Designing a minibinder for the RNA-binding protein YhbY

The target, YhbY or possibly one domain of it: MLNGKKRSYLKSLANGIKSTNQIGKDGISKEFLDQLDDQLRAREIVKVTILDNCGIDAKEAANHVCEAIRAEFVQAIGNKFTIYKRNNEKPVIVFPGHEQAKAKDKRTPVSKRLSKKEVNELIAKSKKRPSKKK

The starting minibinder: SEEELEDAIMLEIAPKMIEGYANELKETYEEQGMTLEQLKALAEEVKEDEREEFTPEEFGEDMVEIFFKMINERFDEMIAEVEAAQ

Computed backbone of the complex, before any changes:
């Protein structure tokens, strides 16, 4: 379902998502899966933390969860993973380029031809975006 | 063109992705009491995972080159910040 561009967009959103879901010593129970699926219906994207005493690899845990509740893998870093599931009734996440086609005014993008100078500026911004403040 | 528009969108998204990776790596490092070498290994794992997904066939060679230049630079700086704080 997700192509690489959509997954990349979701990864950019994952930075602002707090992990409020944990997998502990009880592993991945049906109750956990049901609650996670409810959160996905509300927000479409969730982050899960695997506690130290669980012994489960984050990517493997993510794969099992995605298979169980028909979610899509976004990323796994360390002991955390992020998953996505589209709410077809009321989409929450809007993907750029696809969802805005036709309807949106794209005239501004004509000035978005990116030169090597602009690319270097984006790289510089990435380096100094350490935080809003801290 | 549509290609140019997609490139512009990805170049806006890429810094956010990479900053998110760096923040997650630092957070994991702090929360898990990782050694610096473990942090470096995890950072490389993130890049390796992106190599498999951020392919030239889907994104174009130029975009892939730009992305990996950005992630390498940001991760090197993040690691240097952690080193300096020790």
């Amino acid at each position: 379902m997700l192509n690489g561009k959509k997954r990349s967009y979701l990864k950019s959103l994952a930075n602002g998502i707090k992990s409020t879901n944990q997998i502990g010593k009880d592993g991945i129970s049906k109750e956990f899966l049901d609650q996670l699926d409810d959160q996905l219906r509300a927000r479409e994207i969730v982050k899960v933390t695997i506690l130290d005493n669980c012994g489960i690899d984050a990517k493997e845990a993510a794969n099992h969860v995605c298979e169980a509740i028909r979610a899509e893998f976004v990323q796994a870093i360390g002991n955390k993973f992020t998953i996505y599931k589209r709410n077809n009734e009321k989409p929450v996440i809007v993907f750029p380029g696809h969802e805005q086609a036709k309807a949106k005014d794209k005239r501004t993008p004509v000035s978005k031809r990116l030169s090597k100078k602009e690319v270097n500026e984006l790289i510089a911004k990435s380096k100094k975006r350490p935080s809003k403040k801290k | 063109s549509e290609e140019e528009l997609e490139d512009a969108i990805m170049l806006e998204i890429a810094p956010k992705m990479i900053e998110g990776y760096a923040n997650e790596l630092k957070e994991t490092y702090e929360e898990q009491g990782m050694t610096l070498e473990q942090l470096k290994a995890l950072a490389e794992e993130v890049k390796e995972d992106e190599r498999e997904e951020f392919t030239p066939e889907e994104f174009g060679e130029d975009m892939v080159e730009i992305f990996f230049k950005m992630i390498n630079e940001r991760f090197d700086e993040m690691i240097a910040e952690v080193e300096a704080a020790q």

The site on YhbY is rich in basic residues. It spans an N-terminal helix carrying K5, S8, K11, S12 and N15, a strand surface around K47, I77 and K80, and a C-terminal stretch including R113, I123 and K127. The binder has three helices: the first two meet the N-terminal helix and strands, and the third lies against the C-terminal stretch. All structures and changes in binding described here are computed, not measured.

Trial 1 makes E24D and E53T in the starting design, and the predicted hold on the target is looser. In helix 1, E24 pairs with the target's K47 and K80, while the shorter D24 keeps only the K47 salt bridge and its packing on I77. In helix 2, E53 pairs with the target's R7 and K11, but T53 only grazes K11. The binder also shifts, and the starting design remains the current lead.

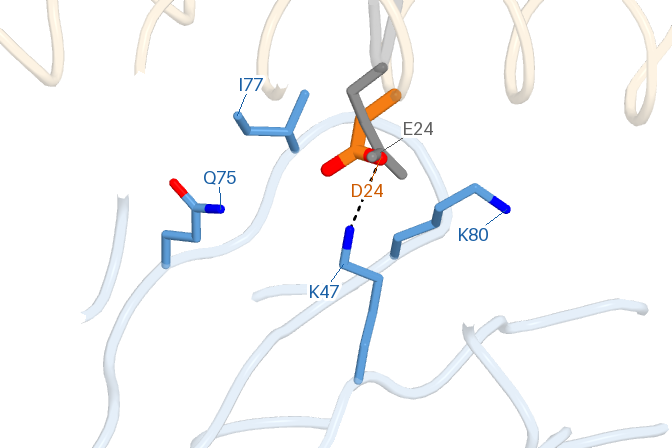
E24D near the target's K47, I77 and K80, with the old side chain gray, the new one orange and target residues blue. The close-ups each come from a single predicted structure, whose polar contacts are dashed; only those that persist from model to model count as bonds in the text.

Trial 2 tries E58D and R74K, which per the model probably lower affinity. E58, in the loop after helix 2, hydrogen-bonds to the backbone of the target's G4 and K5, a natural place for a carboxylate at the start of a helix. D58, one methylene shorter, makes no lasting contact. Neither side chain at 74 engages the target, so lost reach at 58 is the likelier cause.

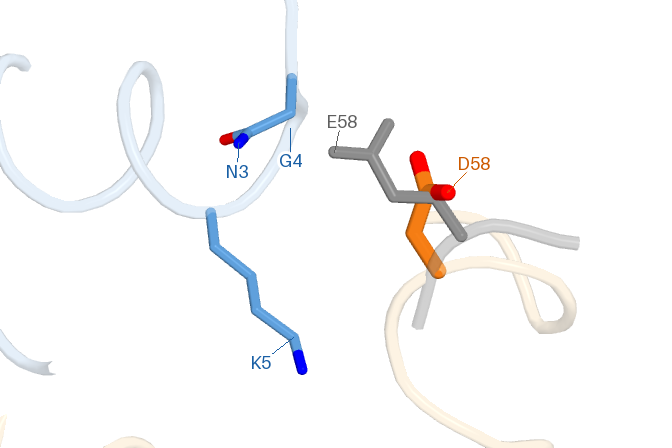
E58D beside the target's N3, G4 and K5.

Trial 3 swaps in E24D and E53Q, giving a stronger predicted binder that becomes the current lead. D24 again pairs with the target's K47, and packs against I77 and K80. Q53 trades two salt bridges for a hydrogen bond to K11, while helix 1 gains contacts with the target's S8, S12 and N15. Only position 53 differs from trial 1, so glutamine suits it better than threonine, presumably because it reaches K11.

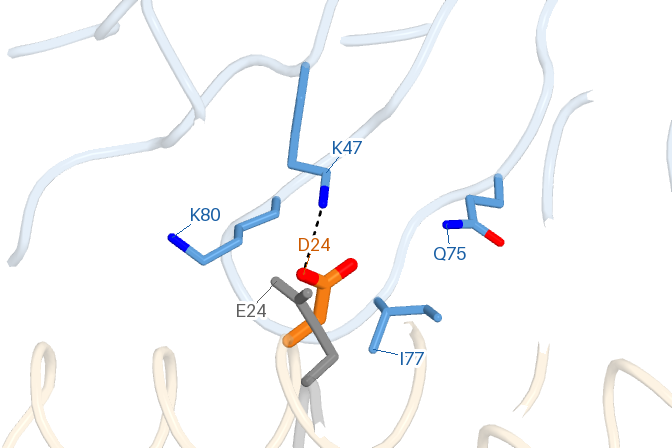
E24D with the target's K47, Q75, I77 and K80.

Trial 4 introduces E2K and E31K, which on this prediction would make binding much weaker. Position 2 has no stable contact either way. E31, late in helix 1, hydrogen-bonds to the target's N79 and pairs with K80; K31 loses both and merely brushes D52. Two charge reversals toward positive plausibly suit this basic target poorly.

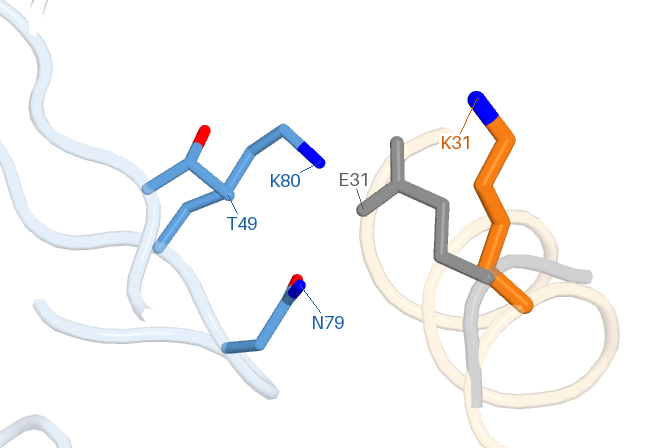
E31K near the target's T49, N79 and K80.

In trial 5, after I9Y and E50W, the binder is expected to hold far more loosely than the current lead. I9 in helix 1 rests on the target's P96, and E50 in helix 2 pairs with K11. With both aromatics in place, the model finds no reliable binding arrangement, so their contacts cannot be read.

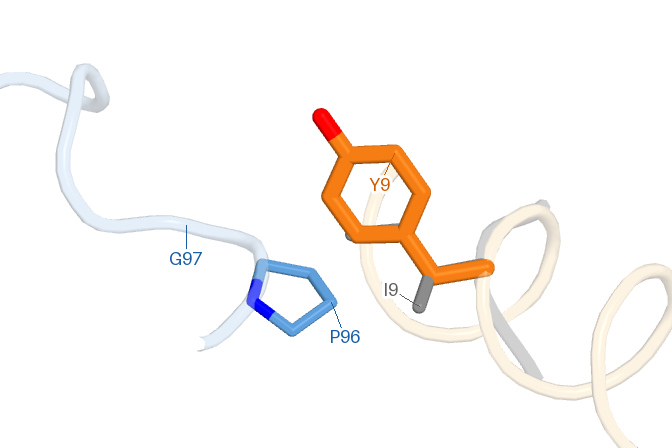
I9Y laid onto the earlier design's pose, beside the target's P96 and G97.

Trial 6 changes helix 2 with L42R and V46I, and the modelled grip loosens. L42 lies against the target's G78, which R42 scarcely reaches. I46 keeps the valine's contact with I77, but the binder's L25 loses its own, and the salt bridge from D49 to the target's K59 goes. Larger side chains may disturb the fit over this patch.

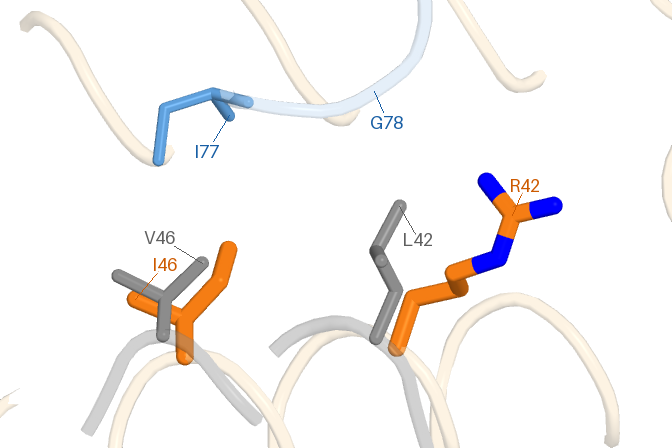
L42R and V46I at the target's I77 and G78.

Trial 7 pairs E50W with E65D, and affinity probably falls steeply, according to the model. Again no dependable complex emerges. E65, in helix 3, has no regular target contact to lose, so suspicion falls on the change shared with trial 5, which replaces a partner for the target's K11 with a bulky, uncharged ring.

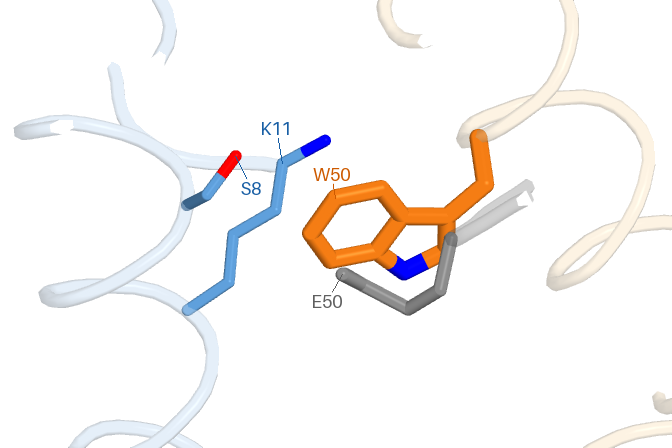
E50W beside the target's S8 and K11.

Trial 8 puts in M17Y and K69W, leaving a much weaker predicted binder. Y17 touches the same target residues as the methionine, S8, K11 and S12. In helix 3, K69 packs on the target's I123, whereas W69 lies against S126 and R129. The binder moves and its E73 loses a salt bridge to K127, so either ring may be too large to fit in place.

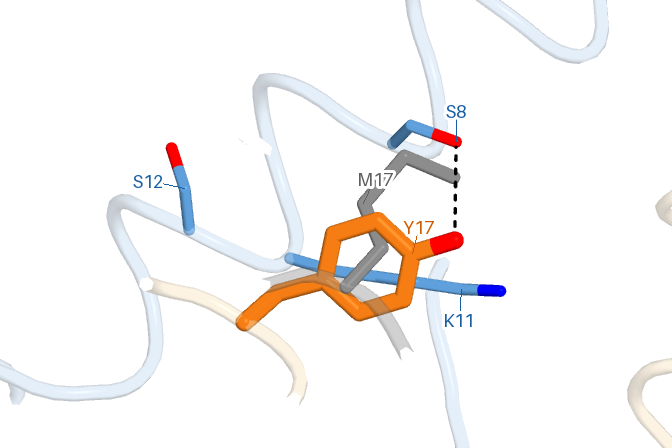
M17Y against the target's S8, K11 and S12.

Trial 9 makes E2N and I13Y, which by the calculation would weaken binding greatly. Position 2 still makes no lasting contact. I13 sits against the target's S8, Y9 and S12, and Y13 exchanges S8 for P96. The ring may fit this helix-to-helix contact poorly, though another charge is also lost at position 2.

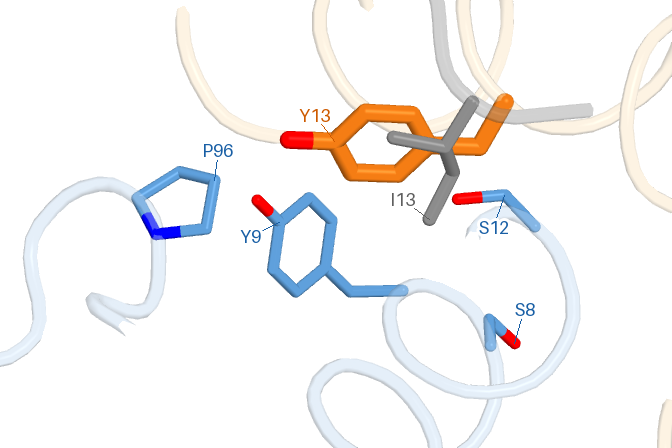
I13Y among the target's S8, Y9, S12 and P96.

After M10Y and Y21V in trial 10, the predicted hold is looser than the current lead's. Y10 keeps the methionine's contact with the target's S8. Y21 spans the target's K11 and I77, while the small V21 reaches only I77. Helix 1 also loses contacts with S12 and N15, which may outweigh new ones near R107.

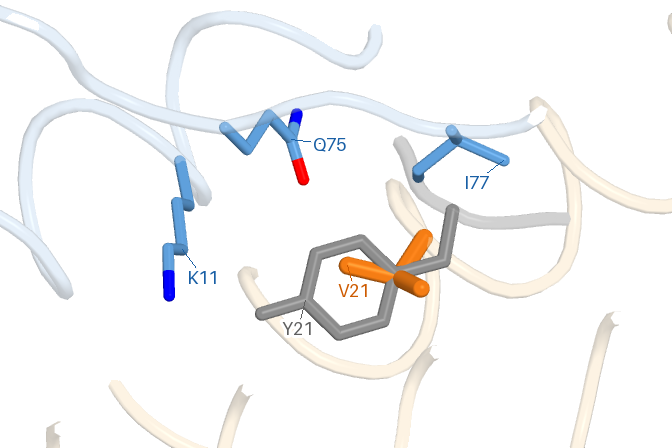
Y21V with the target's K11, Q75 and I77.

Trial 11 brings D49E and E73A, and the computed hold is tighter, making this the current lead. E49 preserves the salt bridge to the target's K59 with a longer side chain. A73, in helix 3, gives up a salt bridge to K127 but packs against it, and the binder's M70 gains contact with S126. Extra reach or closer packing could each be responsible.

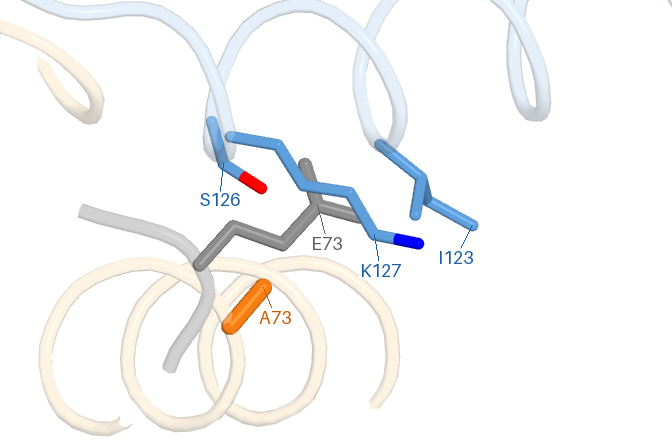
E73A near the target's I123, S126 and K127.

Trial 12 tests E4D and I13M, which the model says probably lower affinity sharply. E4, early in helix 1, touches the target's R113, and D4 does not. M13 keeps all the isoleucine's partners. Helix 3 gains contacts around the target's I123 to K127, while its D62 loses V110 and S111. These exchanges do not readily explain so large a drop.

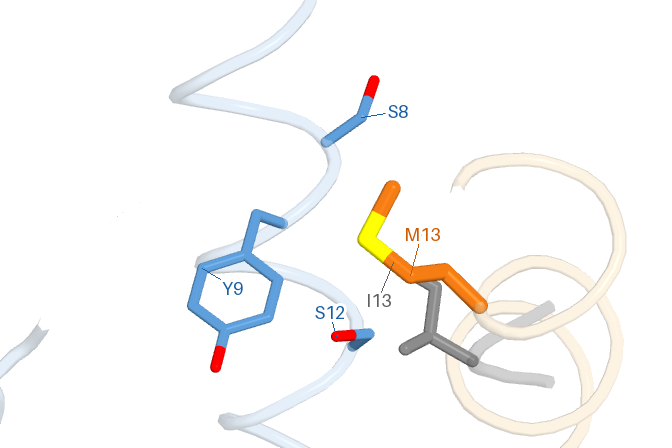
I13M against the target's S8, Y9 and S12.

With Y21F and Q32R swapped in, trial 13 yields a stronger predicted binder and the new current lead. F21 still spans the target's K11 and I77, suggesting that the hydroxyl is dispensable. Q32, at the end of helix 1, only packs on the target's N79; R32 hydrogen-bonds to the I50 backbone and pairs with D52, an acidic spot on a largely basic surface. The binder's E3 also gains a salt bridge to R107.

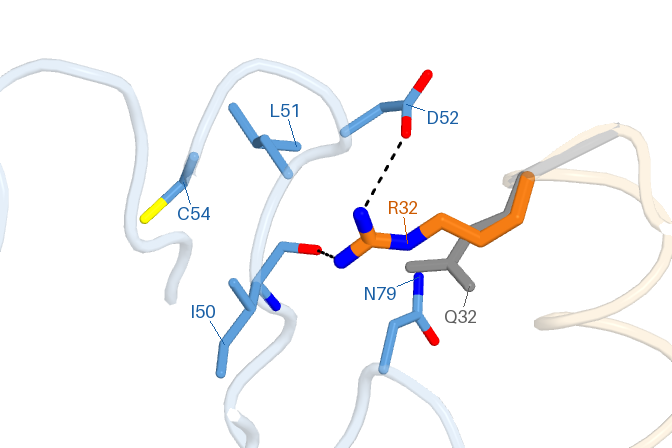
Q32R with the target's I50, L51, D52 and N79.

Trial 14 makes L11W and R32Y, which on this prediction would weaken binding. L11, in helix 1, touches the target's L122, whereas W11 meets L114, V119 and I123. Y32 keeps the hydrogen bond to I50 and adds packing, but cannot form the D52 salt bridge. The binder shifts and its E3 loses R107 and T108, so either change may contribute.

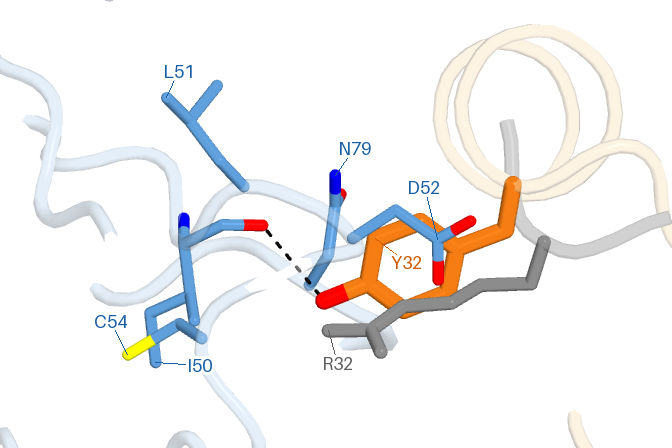
R32Y beside the target's I50, L51, D52 and N79.

After E19A and R32K in trial 15, the binder is expected to hold more loosely than the current lead. A19 retains little of the glutamate's packing on the target's N15. K32 still pairs with D52 but loses the I50 hydrogen bond, and the binder's E3 again lets go of R107 and T108. Arginine's branched tip may be what allows both interactions from position 32.

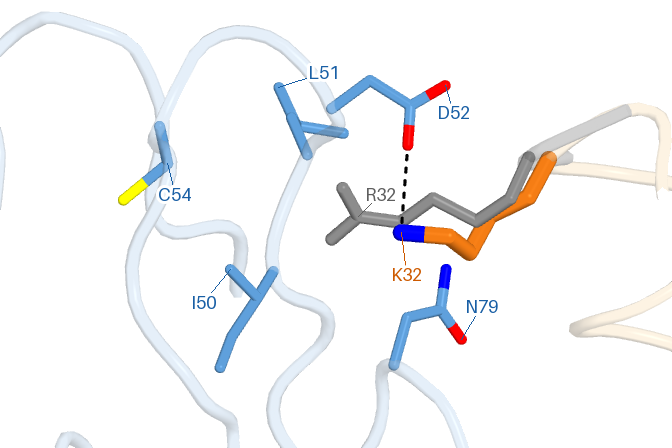
R32K near the target's I50, D52 and N79.

Trial 16 introduces D24Y and E58Y, and the predicted grip is far looser. Y24 packs on the target's K47, I77 and K80 and hydrogen-bonds to T82, but forfeits the K47 salt bridge. Y58 still touches G4 but loses the hydrogen bonds to G4, K5 and R107. The added packing apparently cannot replace these polar anchors.

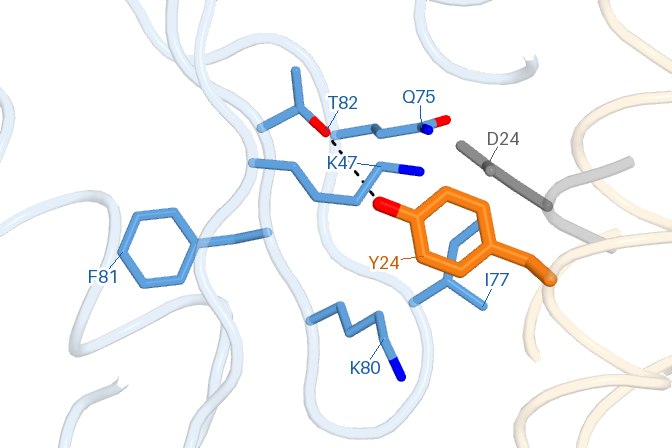
D24Y among the target's K47, I77, K80 and T82.

The best design overall comes from trial 13 and carries Y21F, E24D, Q32R, D49E, E53Q and E73A. It is predicted to bind far better than the start, with a confidently modelled interface.

Its sequence: SEEELEDAIMLEIAPKMIEGFANDLKETYEERGMTLEQLKALAEEVKEEEREQFTPEEFGEDMVEIFFKMINARFDEMIAEVEAAQ

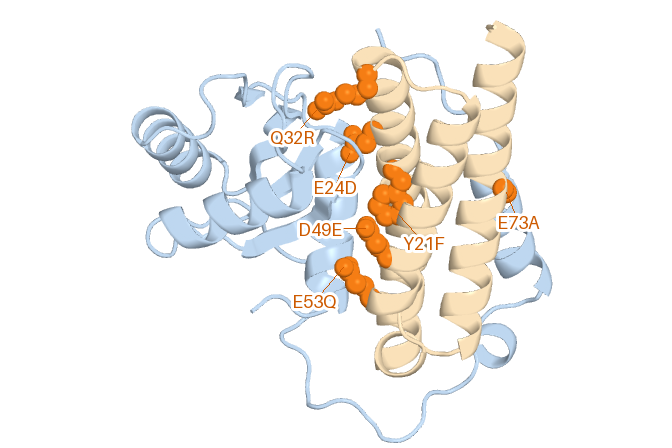
The final complex, with the target pale blue, the binder pale orange and side chains that differ from the start as orange spheres.

Changes came in pairs, so most single-position preferences are inferences. The predictions favor acidic binder residues facing YhbY's lysines: D24 at K47, E27 and E31 at K80, E49 at K59 and E50 at K11. The binder's E3 and D7 similarly meet R107 and R113, and E58 has the length to reach the backbone at G4 and K5. Acid is not needed everywhere, since the best design has glutamine at 53, alanine at 73 and arginine at 32, opposite the target's D52.

For packing, the predictions favor keeping the binder's I13 and M17 against the N-terminal helix, a ring at 21 between the target's K11 and I77, and the binder's L25, L42 and V46 over I77 and G78. They argue against shortening side chains that only just reach a partner, placing lysine opposite K80, and adding large aromatics at established contacts, above all tryptophan at binder position 50.